User: The target is a gamma-butyrobetaine hydroxylase-like N-terminal domain-containing protein.

Target sequence: MSIGNPQPTSLNARTQSRVLEVAFDDGKEFSLPFELLRVSSPSAEVRGHGPGQETLQTGKRDVGIVGIEPVGNYAIKPIFSDQHSSGIFTWDYLYWLGENQAQVWQEYLEKLQAAGFAGETGRDAPMPVKGGGSCGTKH

Starting nanobody: QLQLVESGGGLVQAGGSLRLSCTASGSTKRMGWFRQGPGKEREFVASIIWSDGITMYVDSVKGRFTISRDNAKNTLYLQMNSLKSEDTAVYYCAATPSYRLDDWDHWGKGTRVTVSS

The two are predicted to dock like this:
């Protein structure tokens, strides 16, 4: 019998420690920092529309989760305190983040360094102004 | 208007168990339990997203309390095990049409739980 897709049994948004605790029916429990979730959001705002179009997220050290909306029976949509609410986190993605969070975080820090931030300074830096104009390209 | 009716409160010895119930007159998106101990502000205990059953708990009750629902009876439950004197409170059922964590619109009248040593 294959191990199917683990299903969550609880979500606890711990505002003081800024972690989302997620328990799954296979007995695993993960503690996912709100910042990790925010900078790894599987949204078009973060990932763009294809490979190489990701937007580096900065200034998210203190982001909170202020709501959690279910999406069907397969995902949640966290409502972040910076008004980001477009990321649909499937159960598979949350589980994968839980198992791989150290690597995902290290890759994020490397992206900050490649973008010119020393140490962790990009975690506190405002989002960069979009280059190429103030007009939307979708109009 | 949504009405919430709690039941199941009472006197119980420390280490004991009690199950609270809350019957709702209509549908909602989230339901939960709050409590107010003597001289304290009302505090969150547990909640459930009605559609998928995903739960949230305050740390002090995690592993001891279980929130659940019966969709057919439109009823919310709180199973309280390993009760402590600090669990003494009036327990309130709450409901909301919102997925925001701090947004609770409807409240029951409460049911008293007293944990004796």
């Amino acid at each position: 019998m294959s191990i199917g897709n683990p299903q969550p049994t609880s979500l606890n948004a711990r505002t003081q420690s800024r972690v989302l605790e997620v328990a799954f029916d296979d007995g695993k429990e993960f503690s996912l920092p709100f910042e990790l979730l925010r900078v790894s959001s599987p949204s078009a705002e973060v990932r763009g529309h294809g490979p190489g179009q990701e937007t580096l997220q900065t200034g998210k050290r203190d982001v909170g989760i202020v709501g959690i909306e279910p999406v069907g029976n397969y995902a949640i949509k966290p409502i972040f305190s910076d008004q980001h609410s477009s990321g649909i986190f499937t159960w598979d993605y949350l589980y994968w983040l839980g198992e791989n969070q150290a690597q995902v975080w290290q890759e994020y820090l490397e992206k900050l360094q490649a973008a010119g931030f020393a140490g962790e300074t990009g975690r506190d830096a405002p989002m960069p102004v979009k280059g190429g104009g103030s007009c939307g390209t979708k109009h | 208007q949504l009405q919430l009716v709690e039941s199941g409160g009472g006197l119980v010895q420390a280490g004991g168990s009690l199950r609270l119930s809350c019957t709702a007159s209509g549908s909602t998106k989230r339901m939960g339990w709050f409590r107010q101990g003597p001289g304290k502000e009302r505090e969150f205990v547990a909640s459930i997203i009605w559609s998928d059953g995903i739960t949230m708990y305050v740390d002090s009750v995690k592993g001891r309390f279980t929130i659940s629902r019966d969709n057919a009876k439109n009823t919310l439950y709180l199973q309280m095990n390993s009760l402590k004197s600090e669990d003494t409170a009036v327990y309130y059922c709450a409901a909301t049409p919102s997925y925001r964590l701090d947004d609770w619109d409807h409240w029951g009248k409460g049911t008293r739980v007293t944990v004796s040593s």

Where does the nanobody sit?

Reply: It covers the target strands around Leu11 and Ile68, along with Trp91 on a helix. Binder Asp59 and Lys62 form salt bridges with target Arg14 and Glu21, respectively. Numbering is sequential along each chain and follows no antibody scheme. All structures and binding effects here are computed, not measured.

User: What do I54L, Y99S and L101I do to the binder?

Reply: Ile54 rests against target Leu11 and Trp91. Binder Tyr99 lies along target Ile68, Glu69 and Pro70, and binder Leu101 along target Val66 and Gly67, each making a backbone hydrogen bond. The mutant is computed to be strongly unfavorable. No reliable pose emerges, and the mutations' effects cannot be separated.

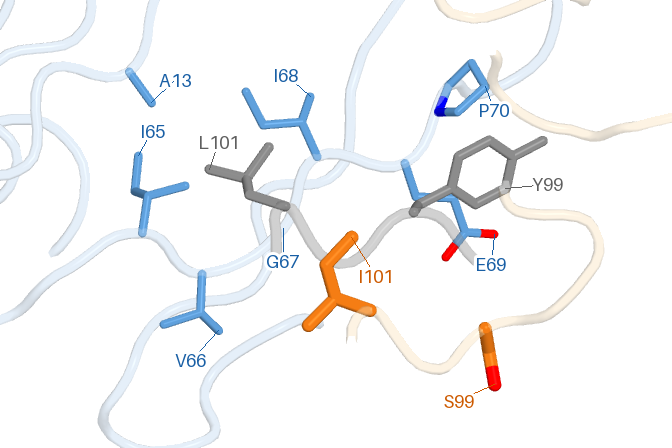
L101I and Y99S overlaid on the earlier pose near target Val66 and Pro70, with old side chains gray, new ones orange and target residues blue. Dashes in these pictures mark polar contacts in a single prediction; the discussion ignores those that don't recur across predictions.

User: And G53F, I54Q and Y99S?

Reply: Gly53 grazes target Thr9, while binder Ile54 and Tyr99 pack as described. This set is also computed to be strongly unfavorable, with no dependable pose. Lost hydrophobic packing or added bulk could be responsible.

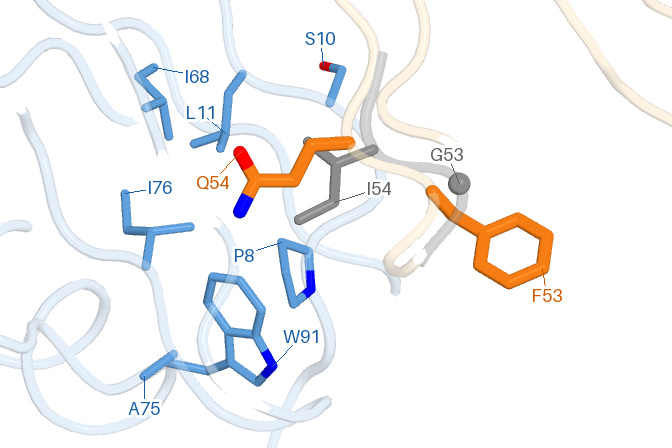
I54Q and G53F on the earlier pose, near target Leu11 and Trp91.

User: What about Y99M alone?

Reply: Tyr99 covers the target strand from Ile68 to Pro70. Methionine is computed to be highly unfavorable and leaves the placement uncertain. A flexible hydrophobic chain apparently cannot stand in for the flat ring.

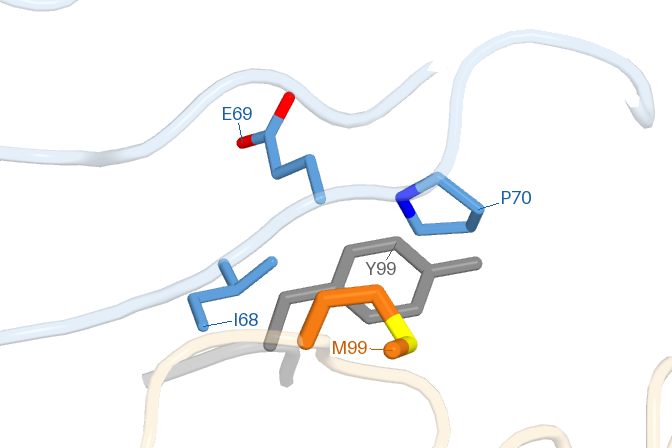
Y99M beside target Ile68, Glu69 and Pro70.

User: And L101S?

Reply: Leu101 sits against target Val66 and Gly67. Serine is computed to be very unfavorable, without a trustworthy pose. It could still make the backbone bond, so the loss probably lies in nonpolar packing.

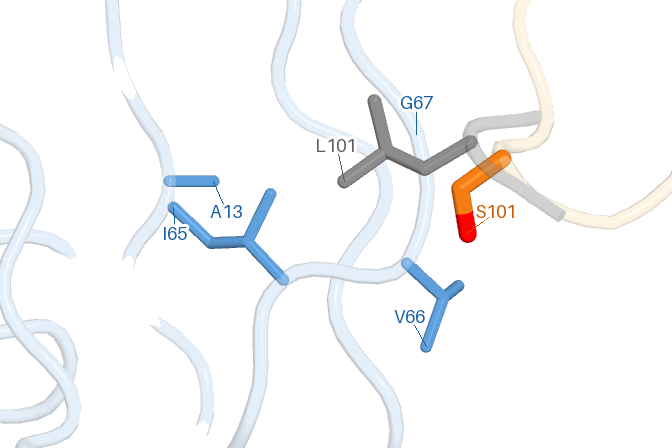
L101S on the earlier pose, near target Val66 and Gly67.

User: How do I54L, Y99K and L101R fare?

Reply: All three original residues meet largely nonpolar target surface. The combination is computed to be strongly unfavorable, and its contacts are unresolved. Burying two positive charges may be costly, although I54L could contribute.

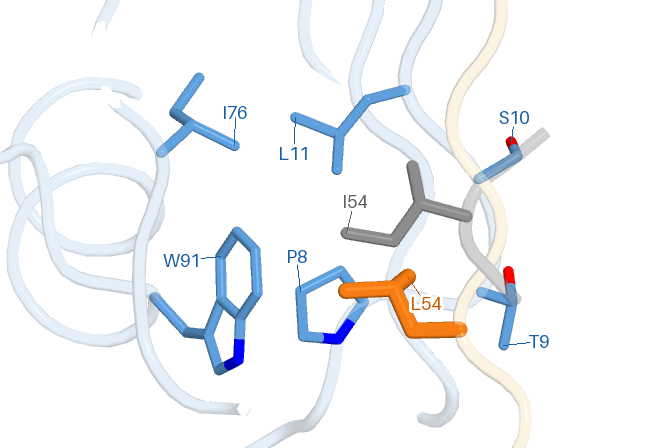
I54L near target Leu11 and Trp91.

User: What about M56Y, T96S and R100L?

Reply: Met56 touches target Leu11 and Asn12, binder Thr96 has no steady partner, and binder Arg100 skims target Val66, Gly67 and Ile79. Together the mutations are computed to be highly unfavorable. With no reliable pose, the cause is unclear, and the starting design remains the current lead.

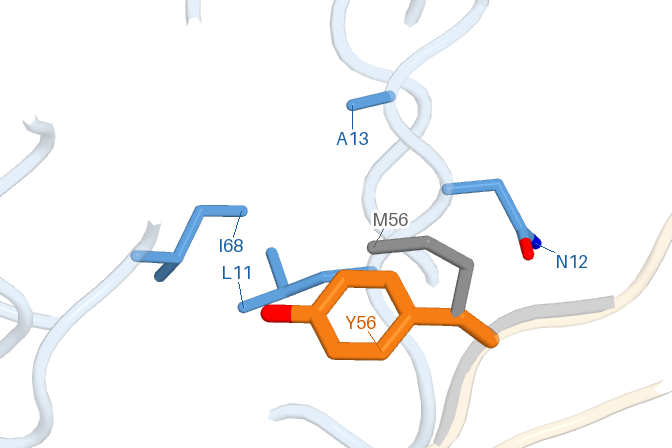
M56Y on the earlier pose, near target Leu11 and Asn12.

User: What does D52F do?

Reply: Asp52 only brushes target Pro70. This mutation is computed to be favorable, and the mutant becomes the current lead. Phenylalanine packs against target Pro70, Gly72, Asn73 and Trp91, probably burying surface that a short, charged side chain leaves exposed.

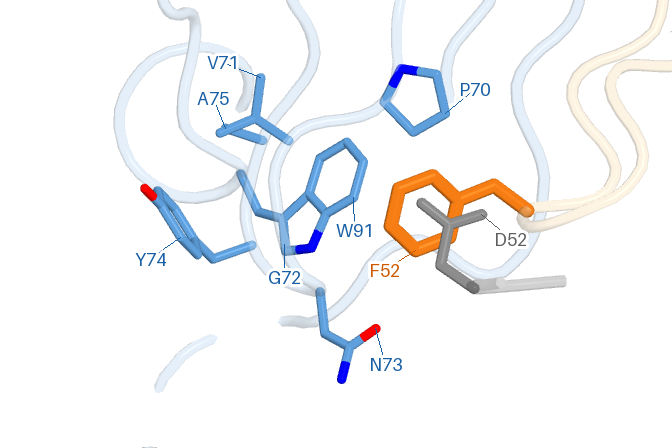
D52F among target Pro70, Gly72, Asn73 and Trp91.

User: And I49V?

Reply: In the current lead, Ile49 touches target Ile68 and Pro70. Valine is computed to be favorable and is carried forward. It keeps only the Pro70 contact. Binder Tyr57 gains backbone bonds with target Ala13 and Thr15, while binder Tyr99 loses its bond to target Ile68. The smaller side chain may let the binder settle differently.

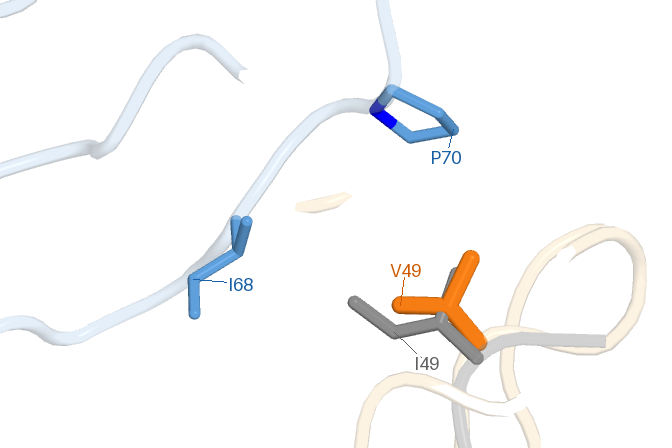
I49V beside target Ile68 and Pro70.

User: What about R100L by itself?

Reply: Arg100 now leans on target Ile79. Leucine is computed to be strongly unfavorable here, despite reaching both Val66 and Ile79 on the target. Binder Tyr99 regains its backbone bond, but binder Thr55 and Tyr57 lose bonds to target Asn12 and Ala13, respectively. These mixed changes do not readily explain so large a drop.

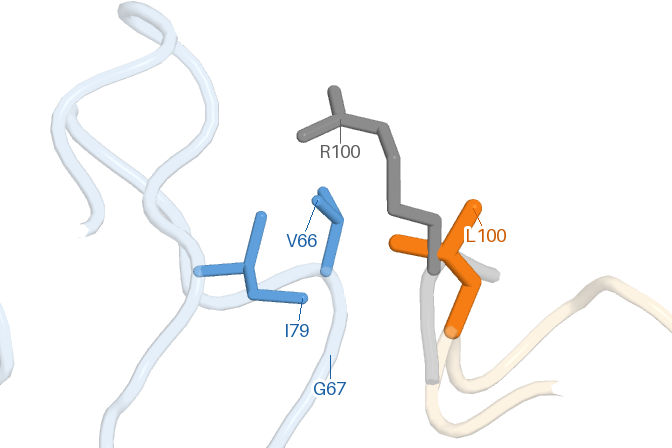
R100L near target Val66, Gly67 and Ile79.

User: And F52I?

Reply: Phe52 contacts target Pro70, Asn73 and Trp91. The swap is computed to be unfavorable. Isoleucine reaches only Pro70, suggesting that this patch needs the ring's span as well as its hydrophobicity.

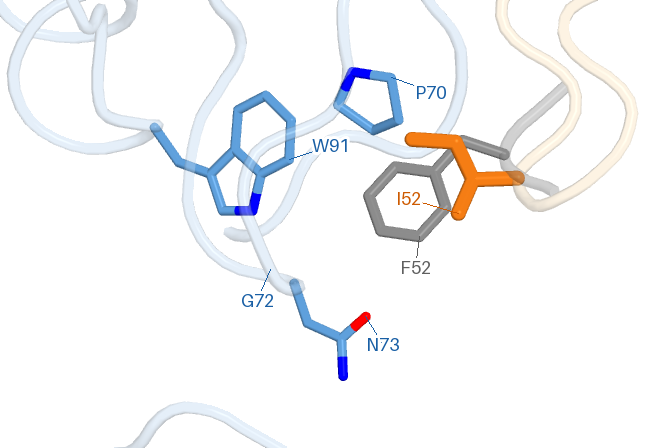
F52I near target Pro70, Asn73 and Trp91.

User: What happens with V49W, M56E and Y99I?

Reply: Val49 touches target Pro70, Met56 meets target Ala13, and Tyr99 covers target Ile68 to Pro70. The mutant is computed to be very unfavorable. In a shifted pose, the tryptophan meets target Leu11 and Ile68, the glutamate bonds to target Asn12, and the isoleucine trades target Pro70 for Ile79. Binder Thr55 loses its bonds to target Leu11. Tryptophan's bulk might drive the shift, but no mutation is isolated.

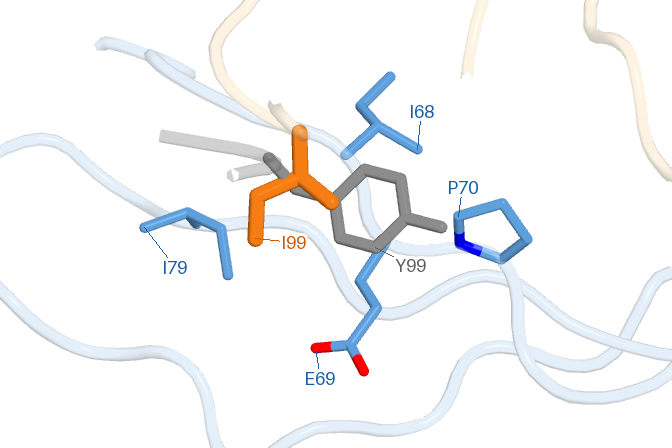
Y99I near target Ile68, Glu69, Pro70 and Ile79.

User: How about T55A?

Reply: Thr55 pairs its backbone with target Leu11 and Ala13, while its hydroxyl bonds to target Asn12 and the Leu11 backbone. Alanine is computed to be unfavorable. Backbone pairing survives, so the missing hydroxyl bonds likely matter in this pose.

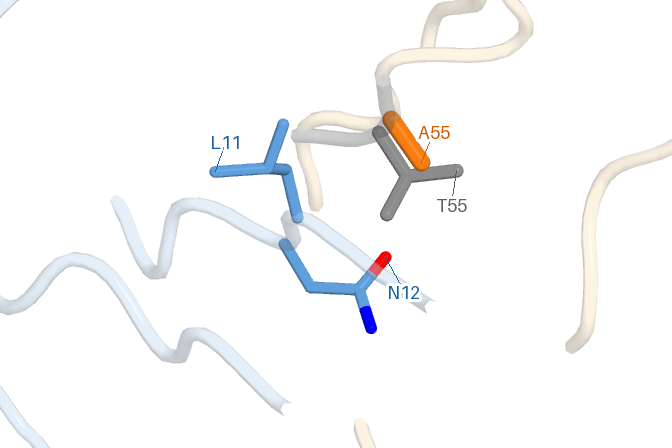
T55A beside target Leu11 and Asn12.

User: And F52E, T55F and M56W?

Reply: Phe52 covers the target's Pro70 patch, while binder Thr55 and Met56 line the target strand around Ala13. This trio is computed to be strongly unfavorable and cannot be placed reliably. Charge on a nonpolar patch and crowding along the strand are both plausible causes.

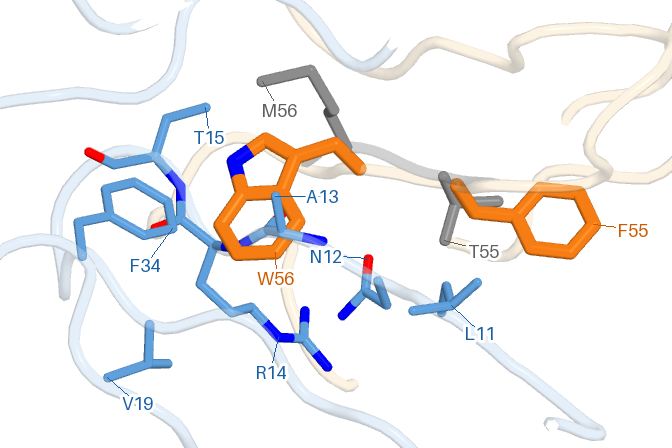
M56W and T55F on the earlier pose, near target Leu11, Asn12 and Ala13.

User: What does Y99N do?

Reply: Tyr99 still lies over target Ile68, Glu69 and Pro70. Asparagine is computed to be highly unfavorable, with no convincing pose. As with methionine, losing the broad aromatic surface is the likely problem.

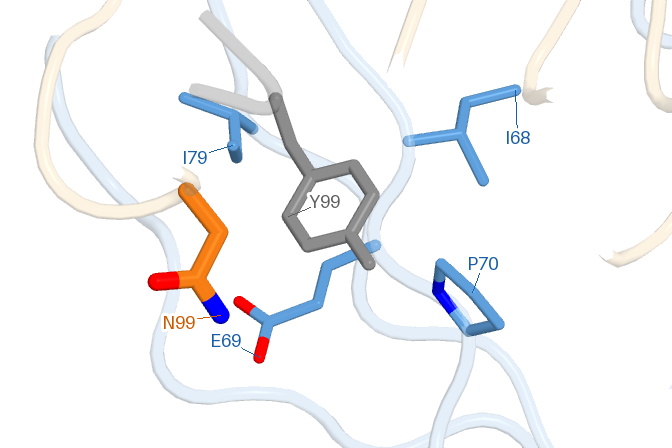
Y99N on the earlier pose, near target Ile68, Glu69 and Pro70.

User: And S51D?

Reply: Ser51 scarcely reaches target Pro70. The mutation is computed to be about neutral and is not kept. Aspartate finds no steady partner, which suggests a peripheral position. Elsewhere, binder Phe44 picks up target Thr15, and binder Phe52 releases target Asn73.

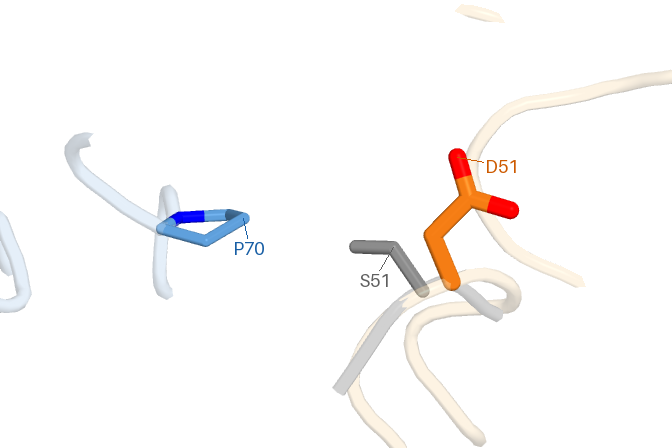
S51D near target Pro70.

User: What about V49I, T55A and R100L together?

Reply: Val49 touches target Pro70, Thr55 bonds along target Leu11 to Ala13, and Arg100 rests on target Ile79. The combination is computed to be favorable and becomes the current lead.

The pose shifts. Binder Ile49 reaches target Ile68 and Pro70, the alanine's backbone pairs with target Thr9 and Leu11, and the leucine covers target Val66 and Ile79. T55A and R100L are each unfavorable alone, and V49I undoes a favorable mutation, so the gain probably depends on how the residues fit together in this pose.

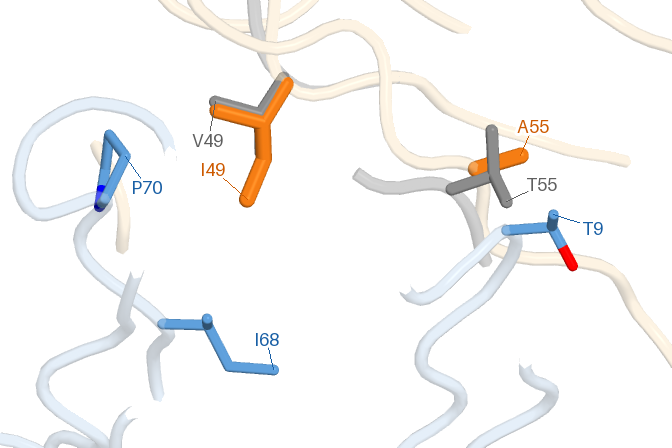
T55A and V49I near target Thr9, Ile68 and Pro70, with the old binder overlaid on the new pose.

User: And L101Y?

Reply: Leu101 nestles against target Ile65, Val66 and Gly67, with a backbone bond to Val66. Tyrosine is computed to be strongly unfavorable and yields no reliable pose. Since serine also fares poorly, this spot seems to need a nonpolar side chain of about leucine's size.

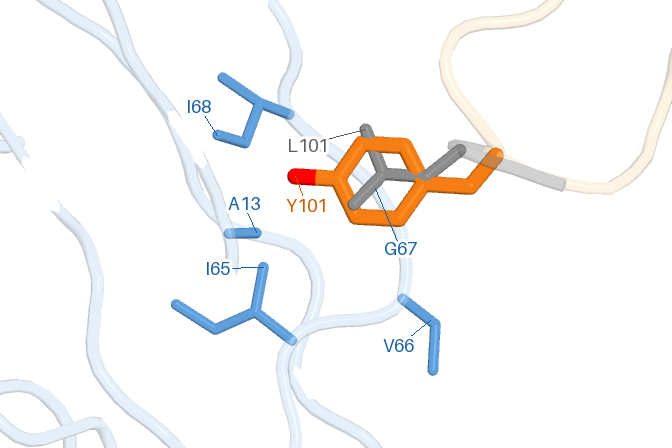
L101Y near target Ile65, Val66 and Gly67.

User: Which design comes out best?

Reply: The current lead, which differs from the start by D52F, T55A and R100L. It is computed to be far more favorable than the start, and its interface is predicted with confidence.

Its sequence: QLQLVESGGGLVQAGGSLRLSCTASGSTKRMGWFRQGPGKEREFVASIIWSFGIAMYVDSVKGRFTISRDNAKNTLYLQMNSLKSEDTAVYYCAATPSYLLDDWDHWGKGTRVTVSS

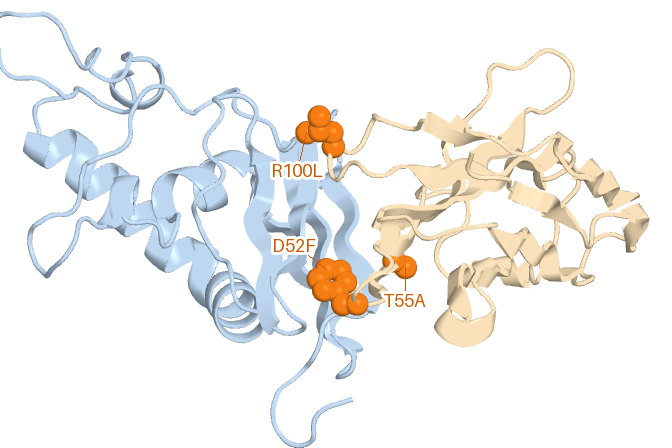
The final complex, with the target pale blue, the binder pale orange and side chains that differ from the start as orange spheres.

User: What does this target want from a binder?

Reply: The predictions favor backbone pairing with both target strands, supported by well-fitted hydrophobic side chains. The clearest preferences are for binder Phe52 over target Pro70 and Trp91, binder Tyr99 along target Ile68 to Pro70, and binder Leu101 against target Ile65 to Gly67. Binder Ile54 adds packing, and Asp59 and Lys62 add salt bridges, though none of these three is varied alone.

Binder positions 49, 55 and 100 are best judged as a set. Isoleucine, alanine and leucine are favored together, whereas with Val49 the predictions prefer Thr55 and Arg100. They argue against removing the rings at 52 and 99, or putting a small polar or bulky aromatic side chain at 101.